User: How can a small protein grip a surface where oily side chains, which favor burial, lie among charged and polar ones that need water or a partner? The target is a LytTR family DNA-binding domain-containing protein from Chitinophagaceae, and the binder is an 81-residue minibinder.

Target: MRPPFFIWQDRVLKKIQPEDVIAISSEKNYIKIFVTGNGYYLVRSTLTAALKKLPSDLIKRVHNRLAVSVNYADYIAKDHLQIEGGENPLPISRLHYRAFINSLNIIGGDDSGKKRNSRK

Starting binder: MTMKEKKKKFKKAEKIFKRLVKEHPGYGGQIFLSDDGKNYYAKVFKKEHGFSSILVSAELPLEEVEKRFKEQIEKFVRKTQ

Computed backbone of the complex, before any changes:
């Protein structure tokens, strides 16, 4: 169980469990931290600054303006990922794709397009 | 179509998307252009209701893009009322 993090909400600190985070998006001077239970928190921060305070093994950047929790990234393709329980995918930028993929625990290799070898 | 032209069209699509979301008080939205310029990835959201993702081909005429945005935004609005 990871330690909680805190955000300022109108001069009061609100505790958030990292496992409750689904995704974080940024626009202008704010981020939106989307959590389980149908909500989000608005925080004055950059995405970069926020990610420094979050468990990097759980909350991963996929776009200049978007990070996702690996607990909710159900299917991952080259240019998008599907959030568990979501209807449509979220984008993965080319700039962030390789670092994102290399940070995941992946079993086996991608054998798409490989010819089948018979044993000698 | 060049990437410069795709980005120009995206700016128009973004204005359309924001206008359509603004027709629903309390709702917000954010939209992204895919790196290859072929898709618009959008979110519509409302406080206490999270978000819904919207995917529309950027290769469609803006008139069709607008129709698709409107349909998906209204679906989320109905779901969250």
């Amino acid at each position: 169980m990871r330690p909680p993090f805190f955000i300022w909400q109108d001069r009061v600190l609100k505790k958030i469990q990292p496992e409750d985070v689904i995704a974080i998006s940024s626009e202008k001077n704010y981020i939106k931290i989307f959590v389980t239970g149908n909500g989000y928190y608005l925080v004055r921060s950059t995405l970069t600054a926020a990610l420094k305070k979050l468990p990097s093994d759980l909350i991963k950047r996929v776009h200049n303006r978007l990070a996702v929790s690996v607990n909710y990234a159900d299917y991952i393709a080259k240019d998008h990922l599907q959030i568990e329980g979501g209807e449509n995918p979220l984008p993965i930028s080319r700039l962030h794709y390789r670092a994102f993929i290399n940070s995941l625990n992946i079993i086996g290799g991608d054998d798409s397009g490989k010819k089948r070898n018979s044993r000698k | 179509m060049t990437m410069k032209e795709k980005k120009k069209k995206f700016k128009k699509a973004e204005k359309i998307f924001k206008r359509l979301v603004k027709e629903h008080p309390g709702y917000g939205g954010q939209i992204f252009l895919s790196d290859d310029g072929k898709n618009y990835y959008a979110k519509v959201f409302k406080k206490e209701h999270g978000f819904s993702s919207i995917l529309v081909s950027a290769e469609l005429p803006l008139e069709e893009v607008e129709k698709r945005f409107k349909e998906q935004i209204e679906k989320f609005v109905r779901k969250t009322q």

Advisor: The binder has to match shape and charge together, repaying the cost of any water it displaces. At the start, the calculation cannot place it reliably on the target. All structures and outcomes here are computed predictions about the interface, not measurements. Each round is compared with the parent sequence, the best one up to that point.

User: What does Leu55Thr do, in the binder's third strand?

Advisor: It brings a large predicted gain in affinity and enters the parent sequence. The binder now has a defined placement, with the smaller, more polar Thr55 just grazing target Pro89. So faint a contact does not explain the gain.

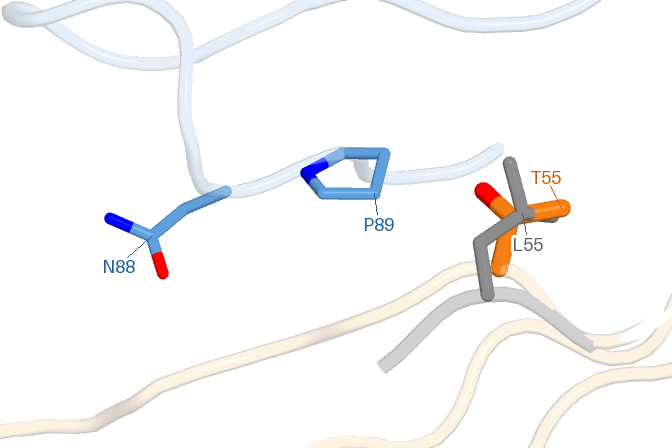
Leu55Thr near target Asn88 and Pro89, with the old side chain gray, the new one orange and target residues blue. Throughout, dashed lines are the polar contacts of just the one model drawn; a bond that most other predictions lack is treated as absent in the text.

User: And Phe45Asp, in the second strand?

Advisor: Predicted affinity rises sharply, so Asp45 is carried forward. Phe45 lies against target Lys32, Phe34 and Tyr40. Aspartate keeps those contacts and adds a salt bridge to Lys32, which plausibly outweighs having the target's negative Glu27 nearby. Binder Lys43 also gains a salt bridge to Glu27, while binder Lys18 loses one.

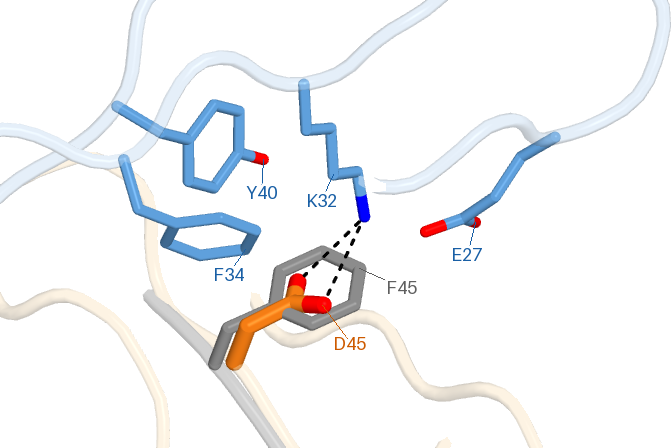
Phe45Asp with target Glu27, Lys32, Phe34 and Tyr40.

User: What about Phe32Gly, in the first strand?

Advisor: The calculation strongly disfavors it, and Phe32 stays. The ring rests against target His63, Arg65, Leu66 and Pro91; with glycine, the binder has no reliable placement. A broad ring probably supplies buried surface that a residue without a side chain cannot.

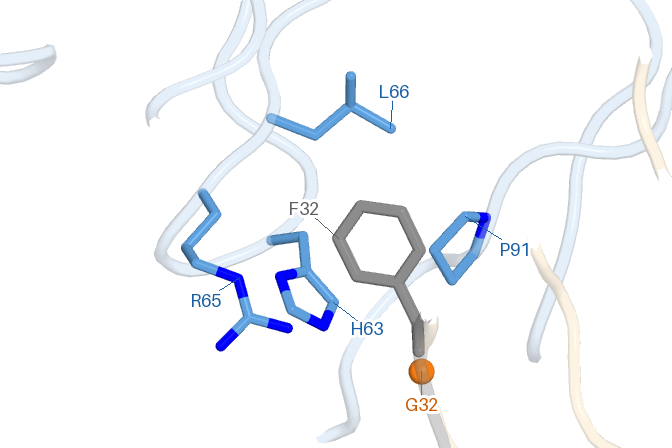
Phe32Gly with target His63, Arg65, Leu66 and Pro91.

User: Suppose Phe32Glu, Asp45Gln, Lys47Glu and Ser53Ala come together.

Advisor: They are expected to reduce affinity greatly and are dropped. The docking becomes uncertain. The set removes the Phe32 ring and the charge that pairs with target Lys32. It also alters Lys47, whose backbone bonds to target Tyr40, and Ser53, which hydrogen-bonds with target Asn88 and Pro89. No single substitution can be blamed.

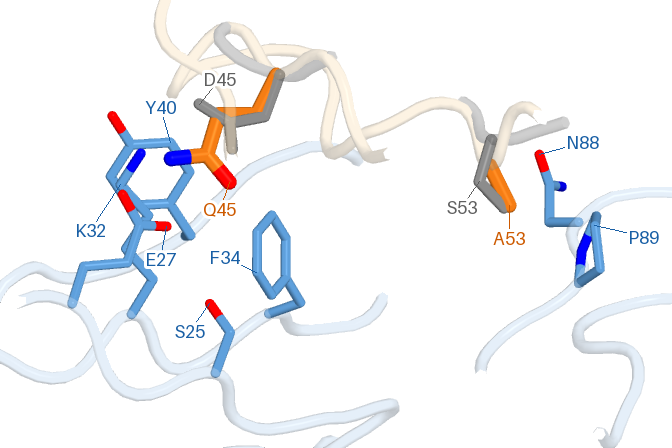
Ser53Ala and Asp45Gln, laid onto the earlier design's pose, with target residues including Lys32, Tyr40, Asn88 and Pro89.

User: How does Lys43Met fare, in the second strand?

Advisor: Predicted affinity is essentially unchanged, and the parent sequence keeps lysine. Lys43 pairs with target Glu27 but sits near the like-charged target Lys32. Methionine instead settles against target Ser25, Phe34, Leu66 and Leu90, while binder Lys18 takes over the bridge to Glu27. The electrostatic and hydrophobic arrangements seem about equal in value.

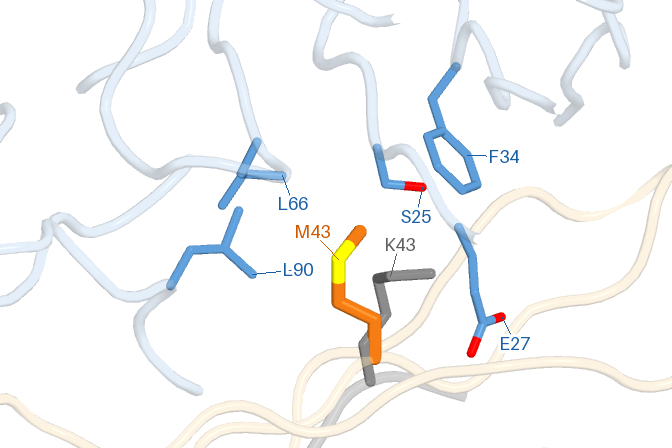
Lys43Met with target Ser25, Glu27, Phe34, Leu66 and Leu90.

User: And its neighbor, with Ala42Gly?

Advisor: The result is a large predicted loss, so alanine remains. Ala42 has no lasting contact with the target, and glycine only brushes target Leu90. Nearby contacts shift, with binder Ser53 losing its hydrogen bond to the backbone of target Pro89, but they offer no clear explanation.

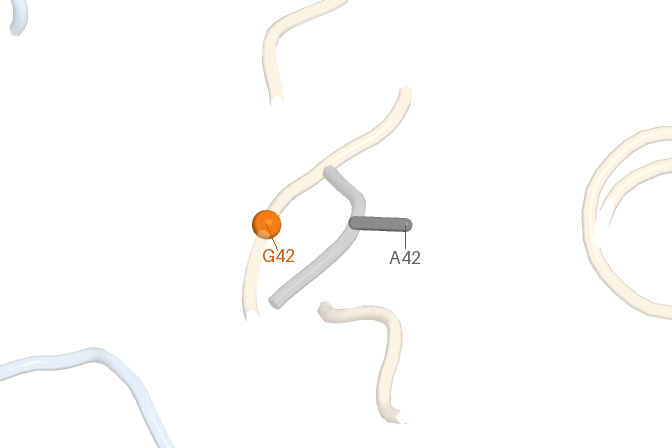
Ala42Gly, with no target residue close enough to be drawn.

User: What happens with Phe32Val?

Advisor: It is computed to be highly unfavorable and is discarded. The ring's contacts with target His63, Arg65, Leu66 and Pro91 again give way to an uncertain docking. Hydrophobicity alone appears insufficient: short, branched valine probably cannot span that patch.

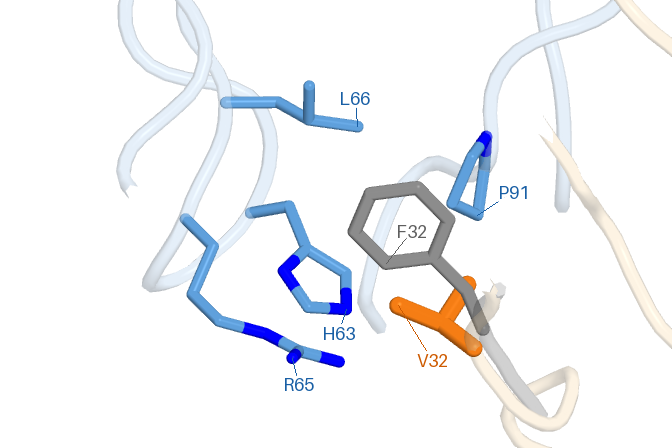
Phe32Val, laid onto the earlier design's pose, with target His63, Arg65, Leu66 and Pro91.

User: What if Lys18Tyr, Ala42Gly, Lys43Met and Thr55Leu are combined?

Advisor: This set is expected to enhance affinity and becomes the parent sequence, with Asp45 retained. Met43 trades the Glu27 salt bridge for contact with target Ser25, Phe34, Leu66 and Leu90. The restored Leu55 lies against target Asn88 and Pro89, where threonine only grazes Pro89. Gly42 skims target Leu90, and position 18, in the first helix, has no persistent partner before or after.

Binder Tyr41 also reaches Leu90, and binder His49 gains a backbone hydrogen bond with target Asn38. Fuller hydrophobic packing may help, but no substitution earns individual credit. Gly42 and Leu55 each fare worse in an earlier setting, so context evidently matters.

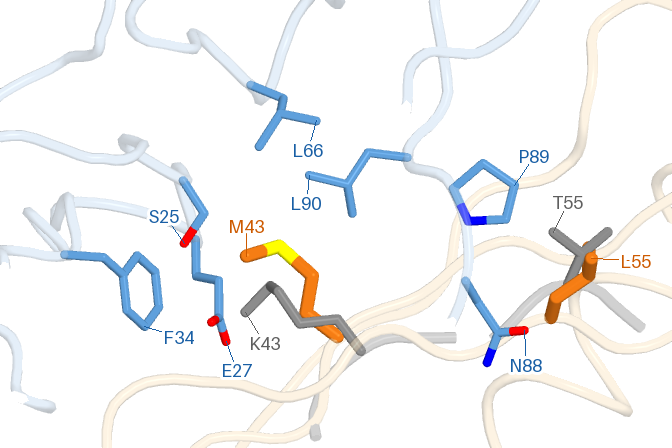
Lys43Met and Thr55Leu with target Ser25, Glu27, Phe34, Leu66, Asn88, Pro89 and Leu90.

User: What does Phe51Gln do, in the third strand?

Advisor: Predicted affinity falls steeply, and Phe51 is kept. Its ring touches both Phe34 and Leu90 of the target, whereas glutamine holds only Phe34. Binder Met43 also loses target Ser25 and Leu66, suggesting that a polar amide loosens a shared hydrophobic cluster.

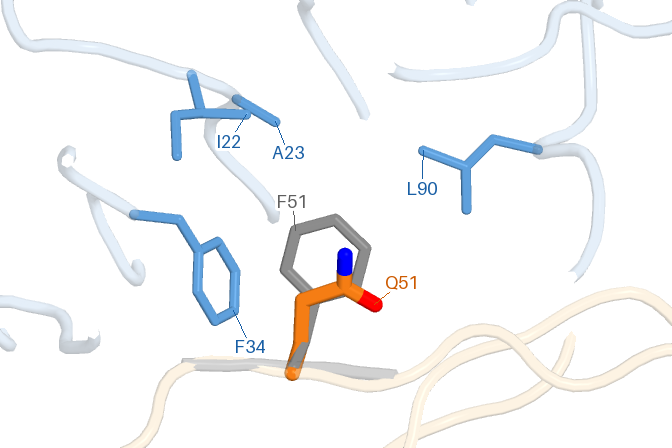
Phe51Gln with target Ile22, Ala23, Phe34 and Leu90.

User: And Ser52Ala, next along the strand?

Advisor: The calculation is about neutral on it, so serine stays. Neither residue engages the target consistently, which may be why the hydroxyl is dispensable. Binder His49 loses its backbone bond to target Asn38 without evident cost.

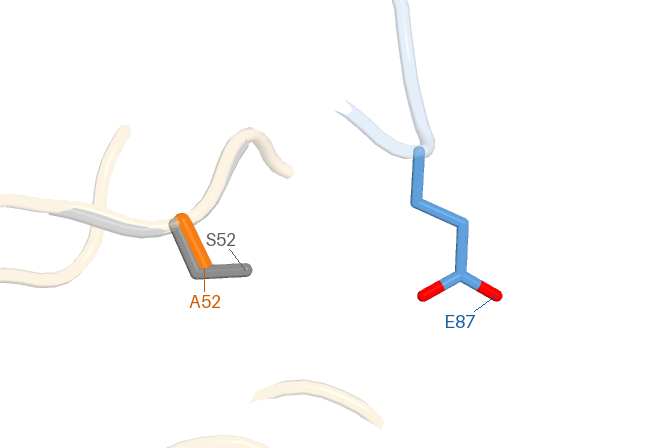
Ser52Ala near target Glu87.

User: How about Met43Glu?

Advisor: A large loss is predicted, leaving methionine in place. Glutamate hydrogen-bonds to target Ser25 but gives up Phe34, Leu66 and Leu90, and binder Phe51 loses Leu90 too. A carboxylate probably suits this oily patch poorly, and unlike lysine it cannot compensate by pairing with target Glu27.

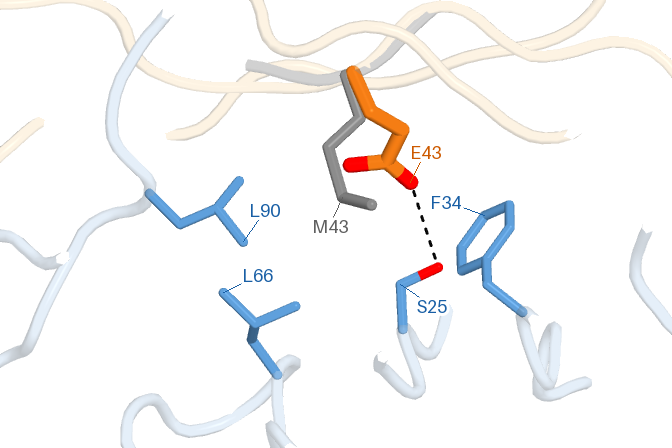
Met43Glu with target Ser25, Phe34, Leu66 and Leu90.

User: What comes of Gly28Val, His49Glu, Phe51Val and Leu55Met together?

Advisor: They are heavily disfavored by the calculation, and none is kept. In the parent sequence, Gly28 skims target Lys32, His49 bonds to Asn38, Phe51 meets Phe34 and Leu90, and Leu55 covers Asn88 and Pro89. The variant cannot be placed with confidence. Losing the Phe51 ring may contribute, as the glutamine round suggests, but its effect is not isolated.

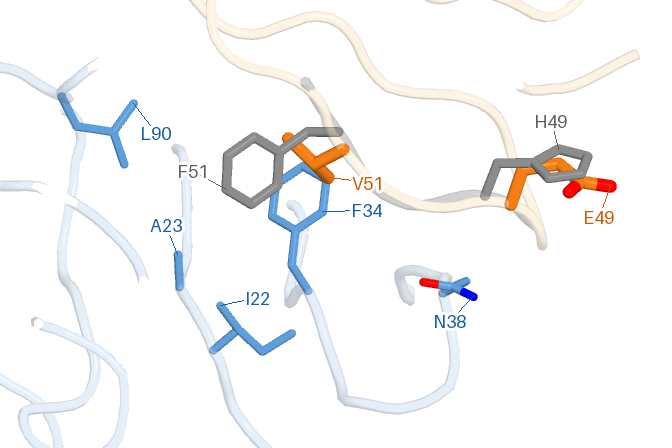
Phe51Val and His49Glu, laid onto the earlier design's pose, with target Ile22, Ala23, Phe34, Asn38 and Leu90.

User: And Tyr41Asn, in the binder's second strand?

Advisor: It is expected to reduce affinity, so tyrosine remains. Tyr41 spreads across target His80, Pro89, Leu90 and Pro91, while asparagine reaches only Pro91. Binder Met43 also loses target Leu66 and Leu90. The small amide likely leaves uncovered a loop surface that suits a flat ring.

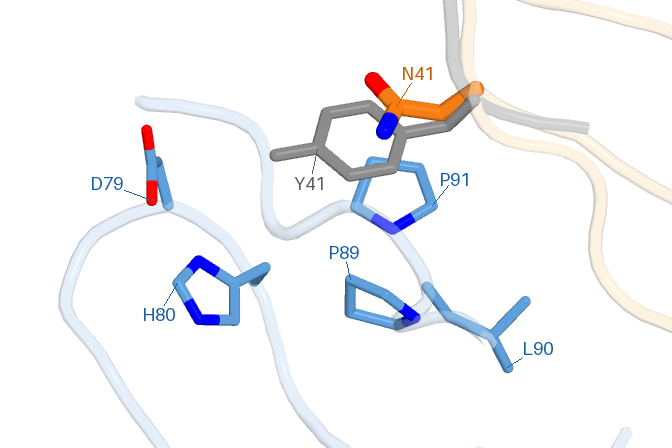
Tyr41Asn with target Asp79, His80, Pro89, Leu90 and Pro91.

User: What about His49Phe, early in the third strand?

Advisor: Predicted affinity holds about level, and the parent sequence is unchanged. The backbone hydrogen bond to target Asn38 gives way to glancing contact with Asn38 and Gly39. As with Ser52Ala, that bond appears to matter little.

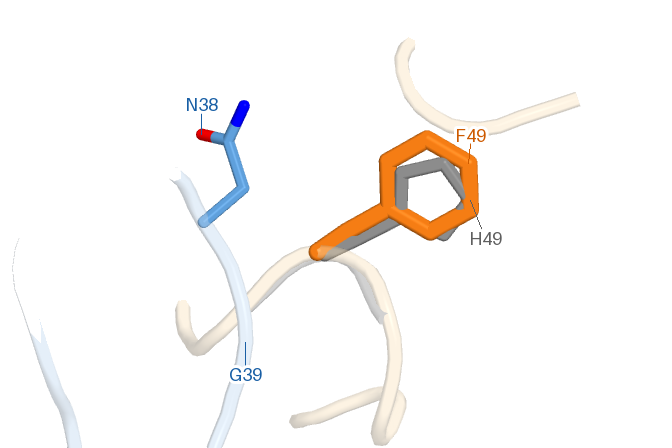
His49Phe with target Asn38 and Gly39.

User: How does Gly50Thr compare?

Advisor: It is computed to be unfavorable and is not adopted. Gly50 lightly touches target Phe34, Asn38, Gly39 and Tyr40. Threonine grazes Ile22, Phe34 and Gly39, and binder His49 loses its bond to Asn38. Since that bond seems dispensable, crowding or a backbone shape that prefers glycine is the likelier cause.

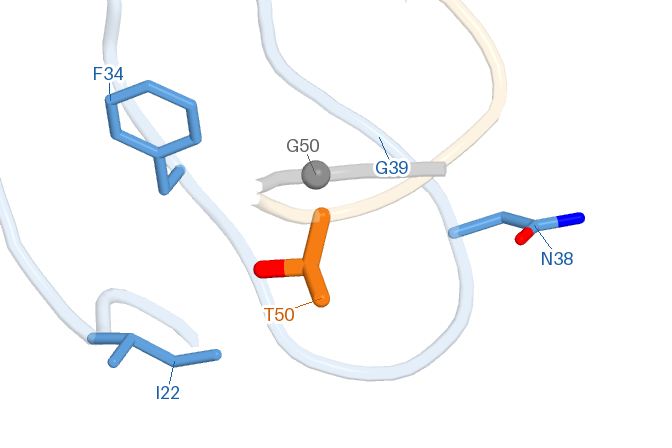
Gly50Thr with target Ile22, Phe34, Asn38 and Gly39.

User: Suppose the substitutions are Met43Val, Glu48Tyr, His49Tyr and Gly50Leu.

Advisor: Predicted affinity falls a long way, and the set is rejected. Val43 keeps only a faint touch on target Leu90 from methionine's patch. Both tyrosines merely skim target Asn38 and Gly39, and Leu50 meets Ile22. The backbone bonds from binder positions 47 and 49 to target Tyr40 and Asn38 disappear. Lost reach at 43 and added bulk at 50 could both contribute.

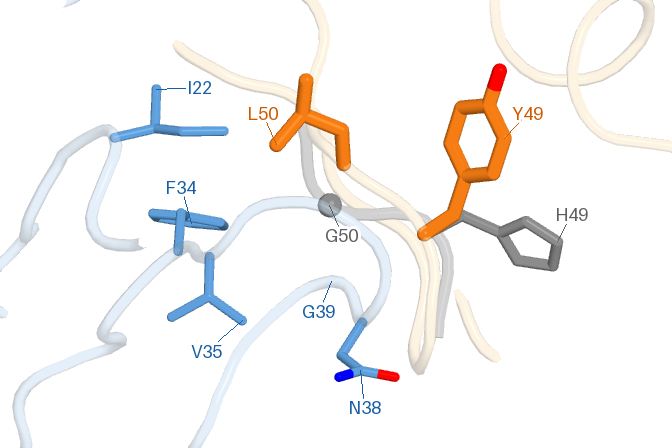
Gly50Leu and His49Tyr with target Ile22, Phe34, Val35, Asn38 and Gly39.

User: What of Phe32Glu, Asp35Ile, Ser53Thr and Ile54Val?

Advisor: Together they give a large predicted loss and are not carried forward. Glu32 still touches target His63 and Pro91 and forms a salt bridge with Arg65. Ile35, in a loop, contacts target Asp79, Ser93 and Arg94 but loses aspartate's hydrogen bond to the Arg94 backbone. Thr53 preserves the bonds to target Asn88, and position 54 stays peripheral. Losing the ring is a plausible, unproven cause; the new salt bridge does not rescue the set.

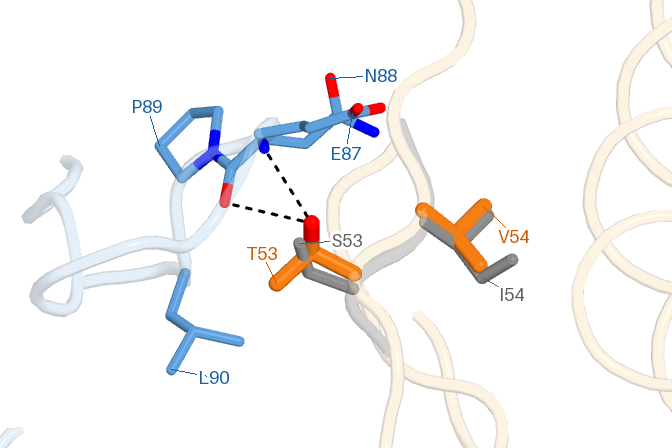
Ser53Thr and Ile54Val with target Glu87, Asn88, Pro89 and Leu90.

User: And Asp36Glu, Asp45Thr, Gly50Leu and Ile54Arg?

Advisor: The combination is computed to be very unfavorable, so the parent sequence stands. Glu36 replaces a like-charge approach to target Asp79 with a salt bridge to Arg94. However, Thr45 loses the bridge to target Lys32, and binder Met43 loses Ser25, Leu66 and Leu90. Leu50 again meets target Ile22, while Arg54 only brushes Pro89. The lost bridge and loosened packing may both matter, but cannot be separated.

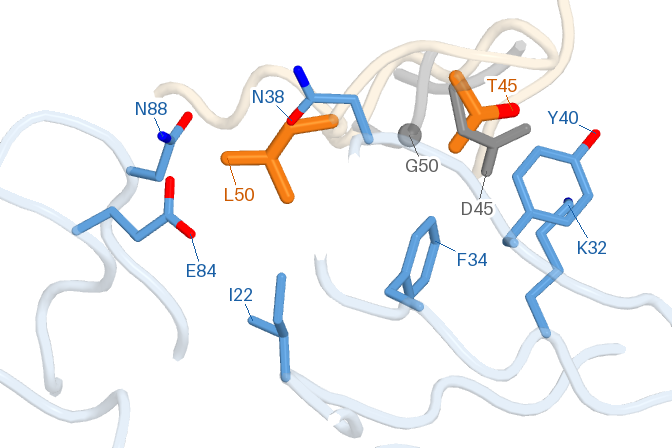
Asp45Thr and Gly50Leu with target residues including Ile22, Lys32, Phe34, Asn38 and Tyr40.

User: Which design is best overall?

Advisor: The one from round eight, which differs from the start by Lys18Tyr, Ala42Gly, Lys43Met and Phe45Asp. It has a confidently modelled interface and a large predicted gain over the starting binder.

Final binder: MTMKEKKKKFKKAEKIFYRLVKEHPGYGGQIFLSDDGKNYYGMVDKKEHGFSSILVSAELPLEEVEKRFKEQIEKFVRKTQ

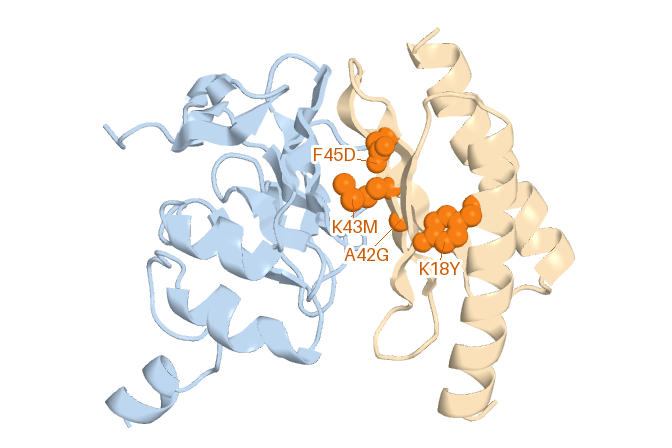
The final complex, with the target pale blue, the binder pale orange and side chains that differ from the start as orange spheres.

User: So what does this target want from a binder?

Advisor: The predictions favor aromatic rings on the binder's strands: Phe32 against target His63, Arg65 and Pro91; Tyr41 across target His80 and Pro89 through Pro91; and Phe51 against target Phe34 and Leu90. Position 43 suits a long, flexible side chain, with methionine joining that hydrophobic cluster and lysine doing about as well in the earlier setting. Position 45 favors aspartate, paired with target Lys32, and position 50 favors glycine.

Backbone bonds from binder Lys47 to target Tyr40 and from Ser53 to Asn88 accompany this core, as does a salt bridge from binder Lys75 to target Glu87, though none is tested alone. Positions 49 and 52 tolerate the single substitutions tried, while 42 and 55 depend on context.

The predictions argue against replacing the rings with small or polar residues, placing a negative charge at 43, adding bulk at 50, or counting on a new salt bridge to make up for lost packing.